A nanobody against a transferrin-binding protein B barrel domain protein

The starting design is a 121-residue nanobody that lies across a helix and several strands of its target, a transferrin-binding protein B C-lobe/N-lobe beta barrel domain-containing protein from Yoonia. Every structure and binding effect described here is computed, and nothing has been measured.

Target sequence: MRNFVTGVAALALLGACATPNPPTVTSRAVDRAFDGALEIANLPIAQVDDLPTGTVTYDGQIGADVEGDQLGSVLADMTMIVGFASNDIKGDVTNINLIDQNGDPDQRFDGTLLISGIESNGNLDAGASGLISGVDGSGRAVESDLNLDLEGTVRNGMRDGDSVYGSVTGEARGDLDLTFDGVFFGNN

Starting design: QVQLVETGGGLVQPGGSLRLSCTASGFTISKPFIHWVRQAPGKGLEWLSSISRRGGTTSYADSVKGRFTISRDNAKNTLYLQMNSLQPDDTAVYFCARIWMLKSRFLLLYWGQGTQVTVSS

The predicted pose of the binder on its target:
């Protein structure tokens, strides 16, 4: 192994060897996520009278394009818990998979993002944040702070207020500098 | 309320040029990835171009590469498409759109009403 070039920002390629976690999604699962997002995006927005009156858990996904030190997309699992009486949002983002530019799953990042936000009249405004870690293109272990903004609405699917859909923007900063743009979606 | 408004379309002769503008309101255009797409009469949507949030990286469909140039002015919350050497098969409605794209598939998240470009002698 050759030693790194000196400096915090410039590590030698041969000095750190890491093995990426295998992805937990297949190419078919990526295609199904696209179809799922489209279906929920076409659902009518719930009016105030359609909203649940208690706490509802929505399970779904985040799918977003990625630019910066990595190119491609991410697909992750999302649990969003909306308190319609308390007007709060909580939950998490897990199983964060990097998808390369060919649409092939590449690796799963370690880490969990925590969701926190506000519901108002079926409008959802939340953040998701946490540390993620993985392996870069040179085989180096990397860690970054991921911060996502989630903005969306409650939707009427098979039942009133049983779905959520919205947009995701955000960035990762640290060993990888990334920007994200995409969607979140889920069902009860 | 989030809105994208396209302007700058019109009638132009083959070989001519137009500059399209896409102005965002209700959000900052530099946060999401905004793209140009078009729809020719009787055809599906065709992706044309994207630009990175800071403007350093551009991408183009082969059909327009070398003729079209995307740019942004974040201070004016506006995206531009300079179209040169226009040909009749460039006739379409042009949209700016927020997109999730993977494997040549894309899902439109938000889009404007579009601006008509007609290339005819």

Numbering runs sequentially along each chain, not by an antibody scheme, and residues belong to the binder unless marked as the target's. In CDR3, Trp100, Leu102, Arg105 and Leu107 gather around Phe34 on the target's helix, while Arg98 forms a salt bridge with target Asp181. Phe33 of CDR1 rests on the strands, with CDR2 alongside. Each trial makes replacements in the best design so far, called the incumbent.

Problem 1. Phe33 lies against target Asp65, Glu67 and Thr179 through Asp181, and Arg105 touches target Phe34 and pairs with target Asp35. What does Phe33→Asn/Arg105→Leu do?

Solution. Predicted binding is greatly reduced, and the nanobody cannot be placed reliably. Losing an aromatic face and a salt bridge together is a plausible cause.

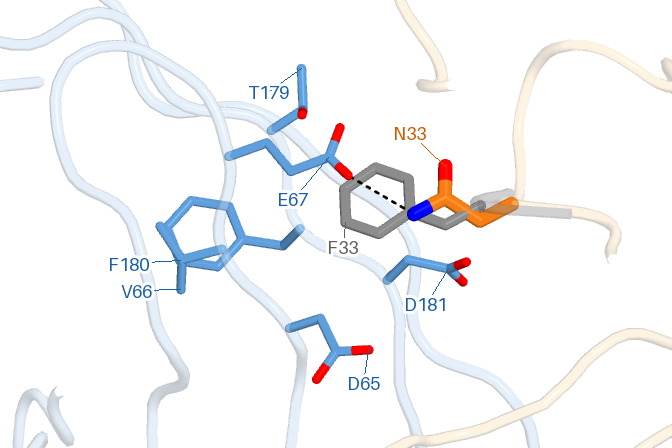
Phe33→Asn near target Asp65, Glu67 and Asp181, with the old side chain gray, the new one orange and target residues blue. Each close-up shows one of several predicted models, with close polar atoms joined by dashes; the discussion ignores those that don't recur across predictions.

Problem 2. Trp100 fits among target Phe34, Gly63, Ala64 and Val183, while Lys103 leans on target Asn102 and Gly103. How does Trp100→His/Lys103→Gln fare?

Solution. This is a far poorer predicted binder, with no dependable binding geometry. Histidine may be too small and polar to fill the space between helix and strands, though the glutamine could contribute.

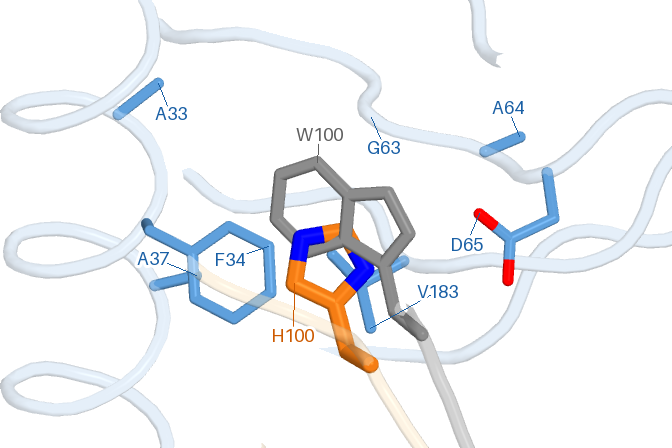
Trp100→His, laid onto the earlier design's pose, among target Phe34, Gly63 and Val183.

Problem 3. The backbone of Met101 hydrogen bonds to target Asp65, Arg105 contacts target Phe34 and Asp35, and Phe106 grazes target Phe34. What follows from Met101→Tyr/Arg105→Asn/Phe106→Tyr?

Solution. The predicted effect is strongly negative, and the modelled complex is too uncertain to read. Short, neutral asparagine cannot keep the salt bridge, which may be part of the reason.

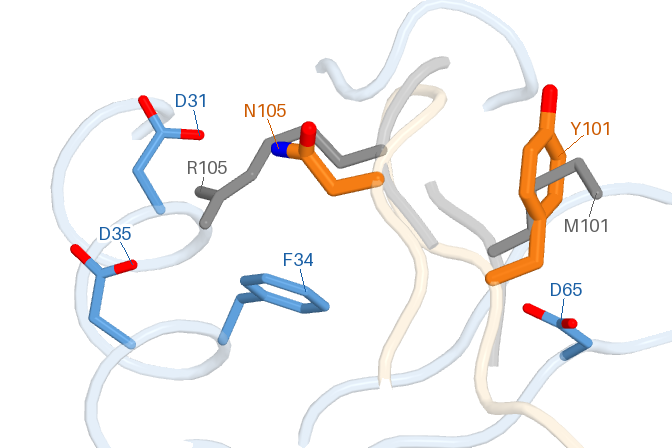
Arg105→Asn and Met101→Tyr with target Asp31, Phe34, Asp35 and Asp65.

Problem 4. Ser52 only just reaches target Glu67, and Phe106 is similarly marginal at target Phe34. What happens with Ser52→Thr/Phe106→Met?

Solution. Predicted binding is greatly improved, and this variant becomes the incumbent. Thr52 rests against target Glu67, Met106 stays peripheral, and Leu109 trades contact with target Gly182 for target Ser167. Threonine's extra methyl group may tighten the fit, but neither replacement can be credited alone.

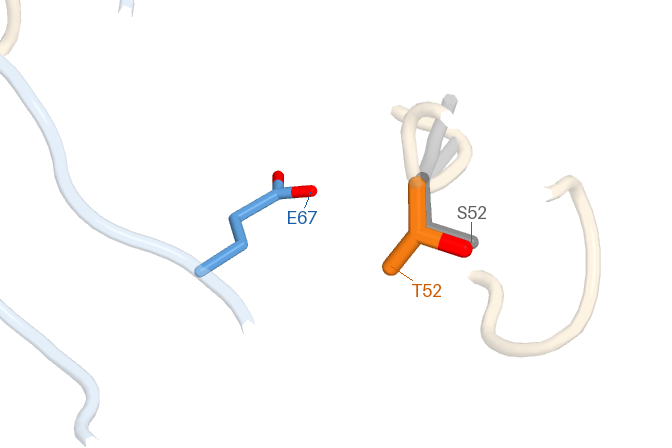
Ser52→Thr beside target Glu67.

Problem 5. Pro32 skims target Thr169 and Asp181. Arg53 touches target Thr179 and bonds through its backbone to target Glu67, and Gly55 has no steady partner. How does Pro32→Val/Arg53→Ala/Gly55→Leu compare?

Solution. It is a better predicted binder, and all three replacements are carried forward. Val32 meets target Asp181, Ala53 keeps the backbone bond, and Leu55 covers target Glu67, which gains hydrogen bonds from Thr52 and the Leu55 backbone. This closer wrapping of the glutamate may outweigh the loss of a salt bridge between Lys31 and target Asp149.

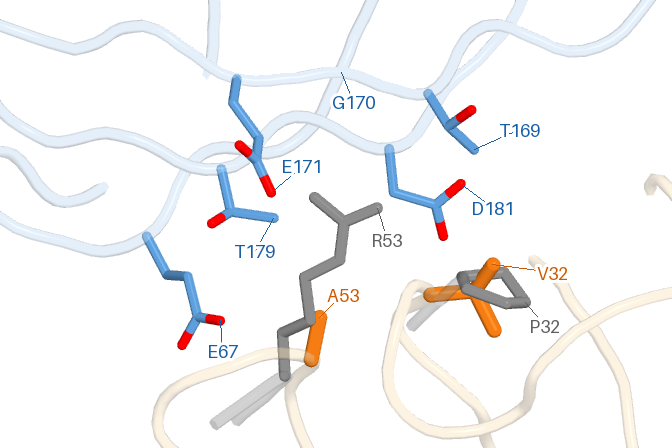
Arg53→Ala and Pro32→Val near target Glu67, Thr169, Thr179 and Asp181.

Problem 6. Phe33 now covers target Asp65, Val66, Glu67 and Asp181, and the Ala53 backbone bonds to target Glu67. What does Phe33→Arg/Ala53→Thr do on this acidic patch?

Solution. Predicted binding is sharply reduced. Arg33 forms a salt bridge with target Glu67, but binder positions 52 through 55 all lose their hydrogen bonds to it. One charge pair seems a poor exchange for the ring's packing and that network.

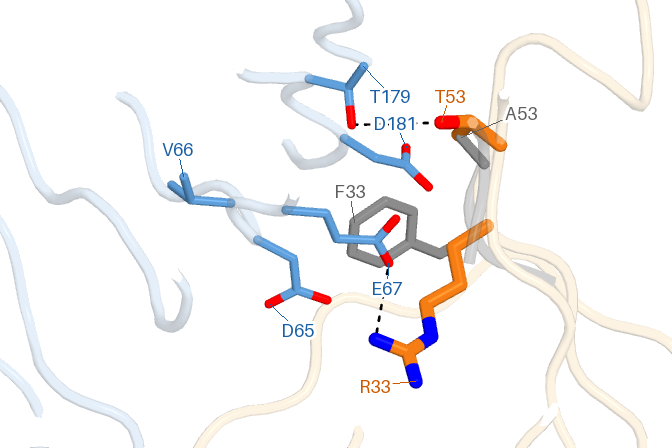
Phe33→Arg and Ala53→Thr with target Asp65, Glu67, Thr179 and Asp181.

Problem 7. Leu55 holds target Glu67, Trp100 contacts target Phe34, Gly63 and Val183, and Met106 brushes target Phe34. What comes of Leu55→Lys/Trp100→Asn/Met106→Phe?

Solution. The result is a much poorer predicted binder with no trustworthy placement. As in trial 2, removing the large indole probably leaves a gap, although two other replacements share the outcome.

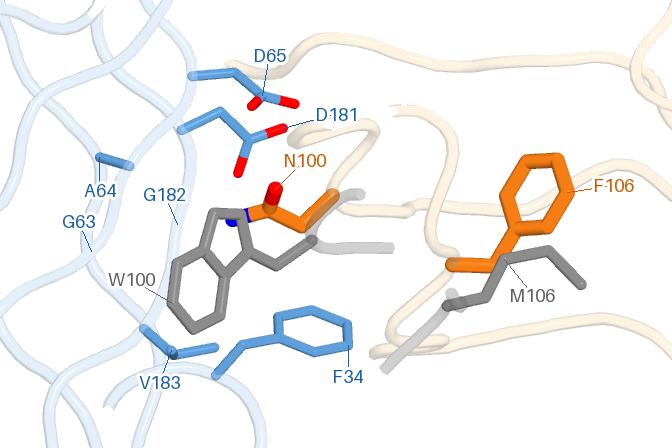
Trp100→Asn and Met106→Phe near target Phe34, Gly63 and Val183.

Problem 8. Phe33 sits on the acidic patch, Arg54 bonds through its backbone to target Glu67 near the like-charged target Arg173, and Lys103 now pairs with target Asp31. How does Phe33→Lys/Arg54→Tyr/Lys103→His perform?

Solution. The predicted effect is large and negative. Lys33 pairs with target Glu67, Tyr54 reaches target Gly68, Asp177 and Thr179, and His103 contacts target Asn102 and Gly103 without the salt bridge. Thr52 and Leu55 lose their hydrogen bonds to target Glu67, so the new contacts apparently fail to repay those given up.

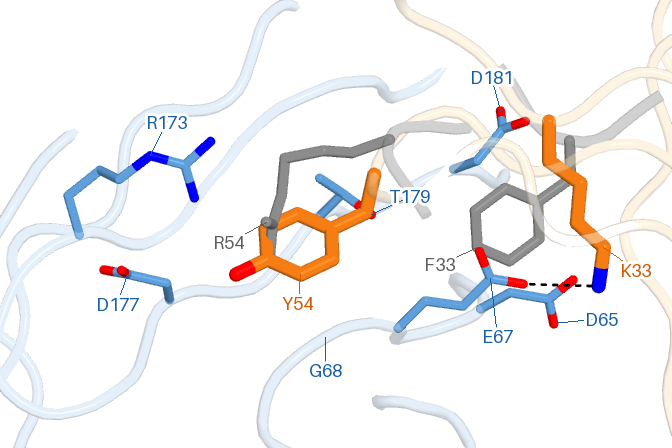
Phe33→Lys and Arg54→Tyr with target Glu67, Gly68, Arg173, Asp177 and Thr179.

Problem 9. Phe33 and Leu55 both press on target Glu67, and Phe33 also spans target Asp65, Val66 and Asp181. What is the effect of Phe33→Val/Leu55→Phe?

Solution. Predicted binding is much reduced. Val33 hardly reaches the target and Phe55 finds no lasting contact, suggesting that hydrophobic character without the matching shape is not enough.

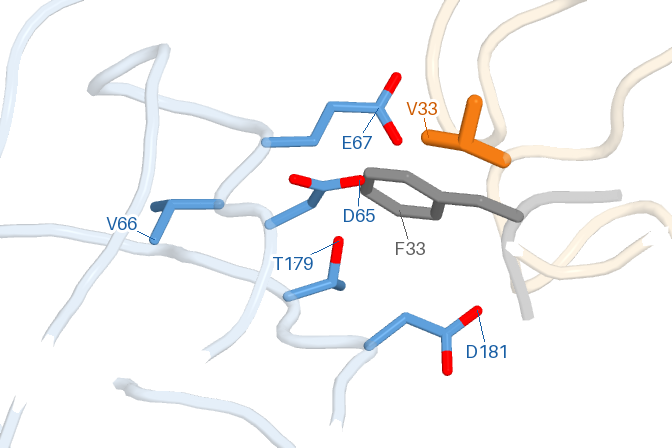
Phe33→Val near target Asp65, Glu67 and Asp181.

Problem 10. Phe33 spans the acidic patch, while Leu102 rests on target Val30 and Phe34 in the helix. Where does Phe33→Leu/Leu102→Ile rank?

Solution. It is a far poorer predicted binder. Ile102 keeps the helix contacts and adds target Ile99, but Leu33 retains only target Asp65, and Leu55 lets go of target Glu67. The lost contacts point toward position 33, without isolating it.

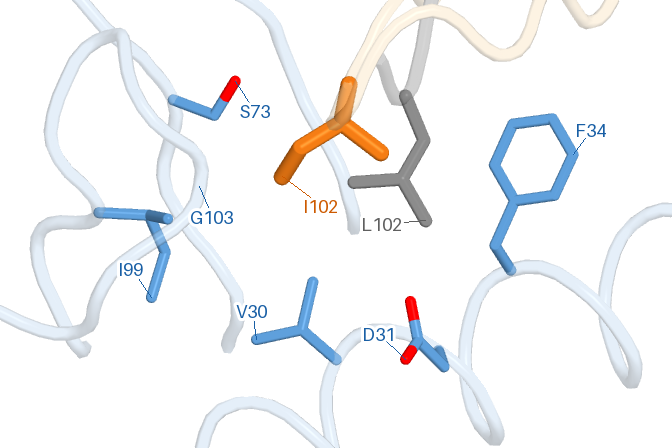
Leu102→Ile among target Val30, Phe34 and Ile99.

Problem 11. Phe33, the Ala53 backbone and Leu55 all meet target Glu67. What does Phe33→Trp/Ala53→Ser/Leu55→Gly bring?

Solution. Predicted binding is reduced, though less than in the earlier trials that replace Phe33. Trp33 keeps most of the ring's contacts and adds target Leu71, Ser53 hydrogen bonds to target Glu67 and Thr179, and Gly55 has no steady contact. An aromatic ring may limit the damage, while removing the leucine may account for some of it.

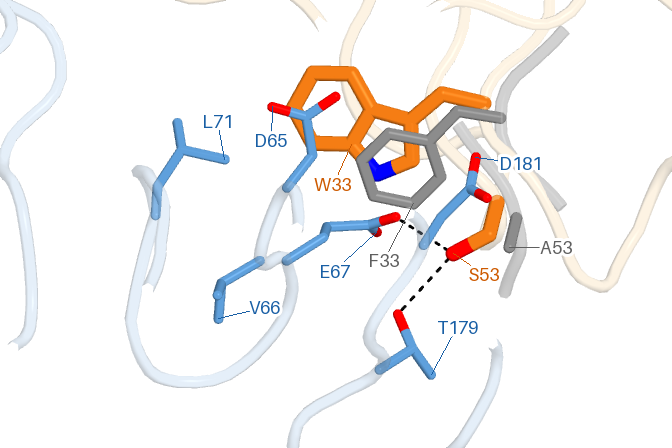
Phe33→Trp and Ala53→Ser with target Glu67, Leu71, Thr179 and Asp181.

Problem 12. Thr52 hydrogen bonds to target Glu67, and Leu109 lies on target Ser167 and Val183. How does Thr52→Tyr/Leu109→Thr turn out?

Solution. The predicted effect is negative. Tyr52 touches target Glu67, but the backbone bonds from Ala53, Arg54 and Leu55 disappear, and Thr109 keeps only target Val183. The bulky tyrosine may push CDR2 off the glutamate.

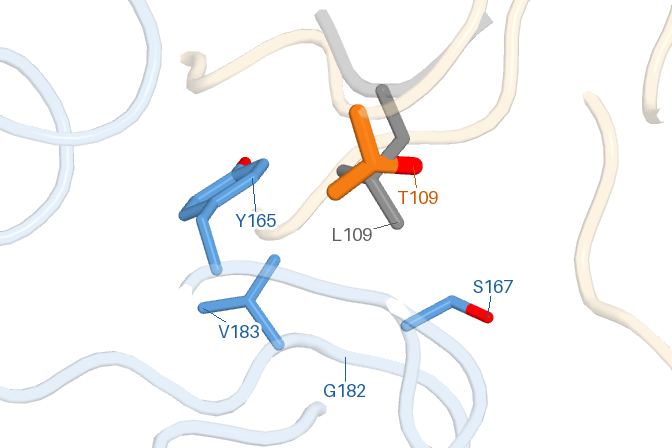
Leu109→Thr near target Tyr165, Ser167, Gly182 and Val183.

Problem 13. The incumbent still has Phe33 on the acidic patch and Leu102 on target Val30 and Phe34. What about Phe33→Leu/Leu102→His?

Solution. Predicted binding is greatly reduced. His102 keeps the helix contacts, touches target Gly103 and hydrogen bonds to target Ser27. As in trial 10, Leu33 holds only target Asp65 and Leu55 releases target Glu67, making the shared replacement the likelier cause.

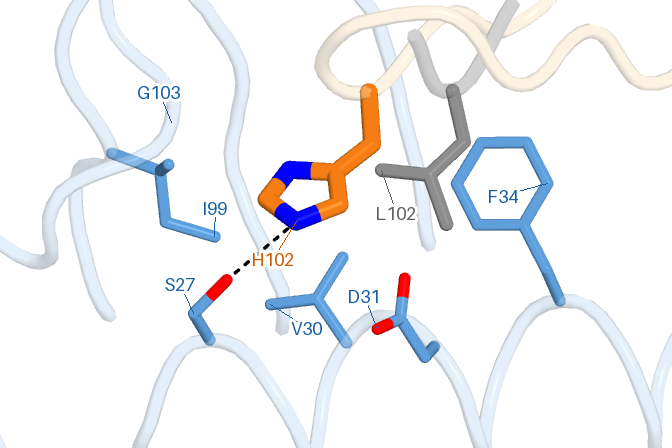
Leu102→His with target Ser27, Val30, Phe34 and Gly103.

Problem 14. The binder's Ile34 makes no steady contact with the target, and Met106 only grazes the target's Phe34. What does Ile34→Met/Met106→Leu do?

Solution. The predicted effect is positive, and both replacements join the incumbent. Met34 still has no steady partner and Leu106 merely skims target Phe34 and Leu38, so their contacts do not explain the gain. Arg98 regains hydrogen bonds to target Ser167 and the backbone of target Val168, which may reflect an indirect adjustment of the loops.

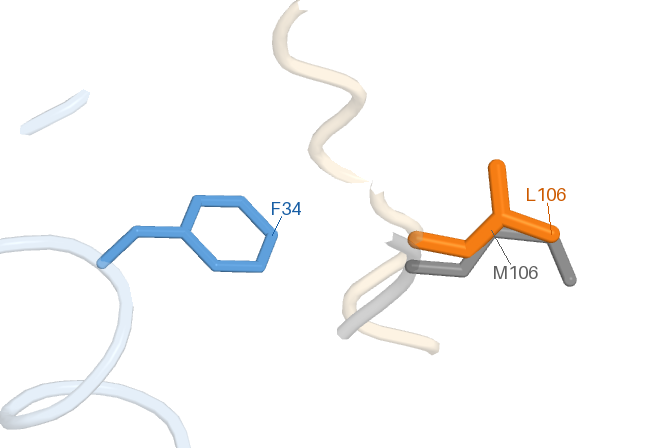
Met106→Leu beside target Phe34.

Problem 15. Phe33 covers the acidic patch. Arg105 lies on target Phe34, pairs with target Asp35 and bonds to the backbone of target Asp31. How does Phe33→Leu/Arg105→Tyr fare?

Solution. This variant is a much poorer predicted binder, and its position on the target is unresolved. Tyrosine cannot supply arginine's charge, so the hold on helix and strands may weaken together.

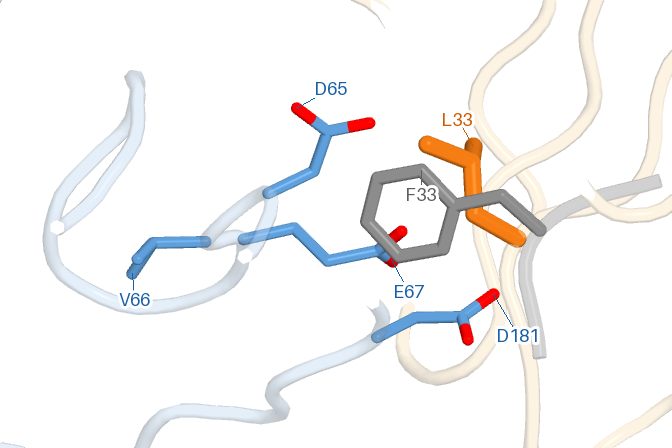
Phe33→Leu with target Asp65, Val66, Glu67 and Asp181.

Problem 16. Phe33 and Arg98 both engage target Asp181, Arg98 also bonds to target Ser167 and Val168, and Leu106 brushes the helix. What results from Phe33→Leu/Arg98→Gln/Leu106→Ile?

Solution. The predicted effect is strongly negative. Leu33 still meets target Glu67 and Asp181 and Ile106 remains marginal, but Gln98 scarcely reaches target Ser167, and Thr52 and Arg54 lose their bonds to target Glu67. Losing arginine's salt bridge probably adds to the cost of losing the ring.

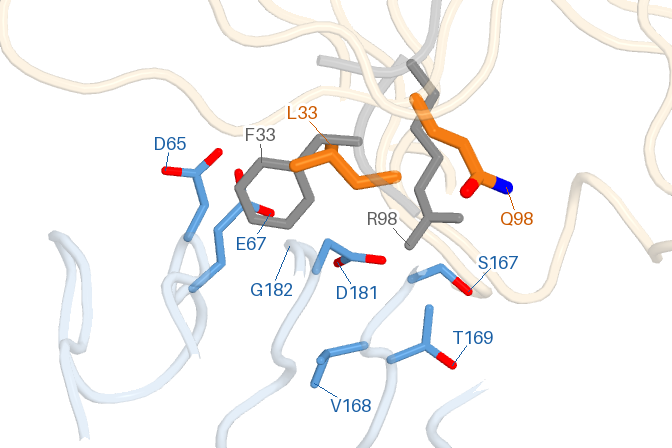
Phe33→Leu and Arg98→Gln near target Glu67, Ser167, Val168 and Asp181.

Problem 17. Leu102 contacts target Val30 and Phe34, and Leu109 contacts target Ser167 and Val183. How does Leu102→His/Leu109→Ile compare?

Solution. Predicted binding is essentially unchanged, and the incumbent stays. His102 keeps both helix contacts and adds target Gly103, while Ile109 sits on target Gly182 and Val183. Histidine appears tolerable here, supporting the inference that trial 13 suffers mainly from Phe33→Leu.

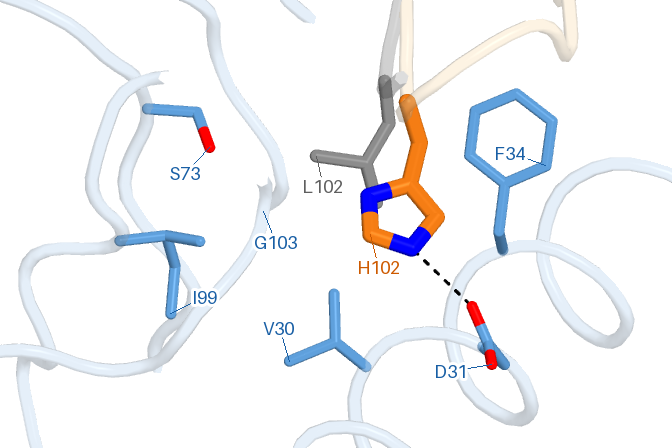
Leu102→His among target Val30, Phe34 and Gly103.

The best design overall comes from trial 14 and is a far better predicted binder than the start. It carries Pro32→Val/Ile34→Met/Ser52→Thr/Arg53→Ala/Gly55→Leu/Phe106→Leu, and its interface is modelled with confidence.

Final design: QVQLVETGGGLVQPGGSLRLSCTASGFTISKVFMHWVRQAPGKGLEWLSSITARLGTTSYADSVKGRFTISRDNAKNTLYLQMNSLQPDDTAVYFCARIWMLKSRLLLLYWGQGTQVTVSS

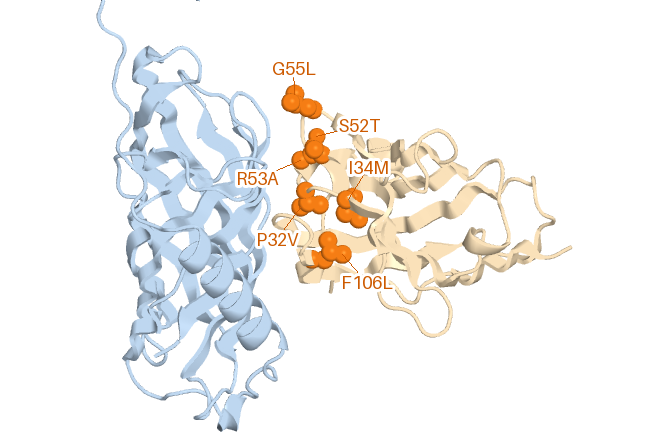
The final complex, with the target pale blue, the binder pale orange and side chains that differ from the start as orange spheres.

Because every trial combines replacements, the preferences of single positions are inferences. On the target's strands, the predictions favor an aromatic ring at binder position 33, preferably phenylalanine. Variants with aliphatic, polar or positive side chains there all fare much worse, despite the acidic surroundings. The predictions also favor a CDR2 that wraps target Glu67 in hydrogen bonds, with compact Thr52 and Ala53 and a covering Leu55, while Val32 and positively charged Arg98 meet target Asp181.

Toward the helix, they favor a large Trp100 bridging to the strands, Arg105 paired with target Asp35, and nonpolar contact around target Phe34, including the untested Leu107. Binder positions 102 and 109 appear to allow some variation, and the better designs have methionine or leucine at position 106. The changes to avoid are shrinking Phe33 or Trp100, removing the charge of Arg98 or Arg105, and adding contacts at the expense of the hydrogen bonds around target Glu67.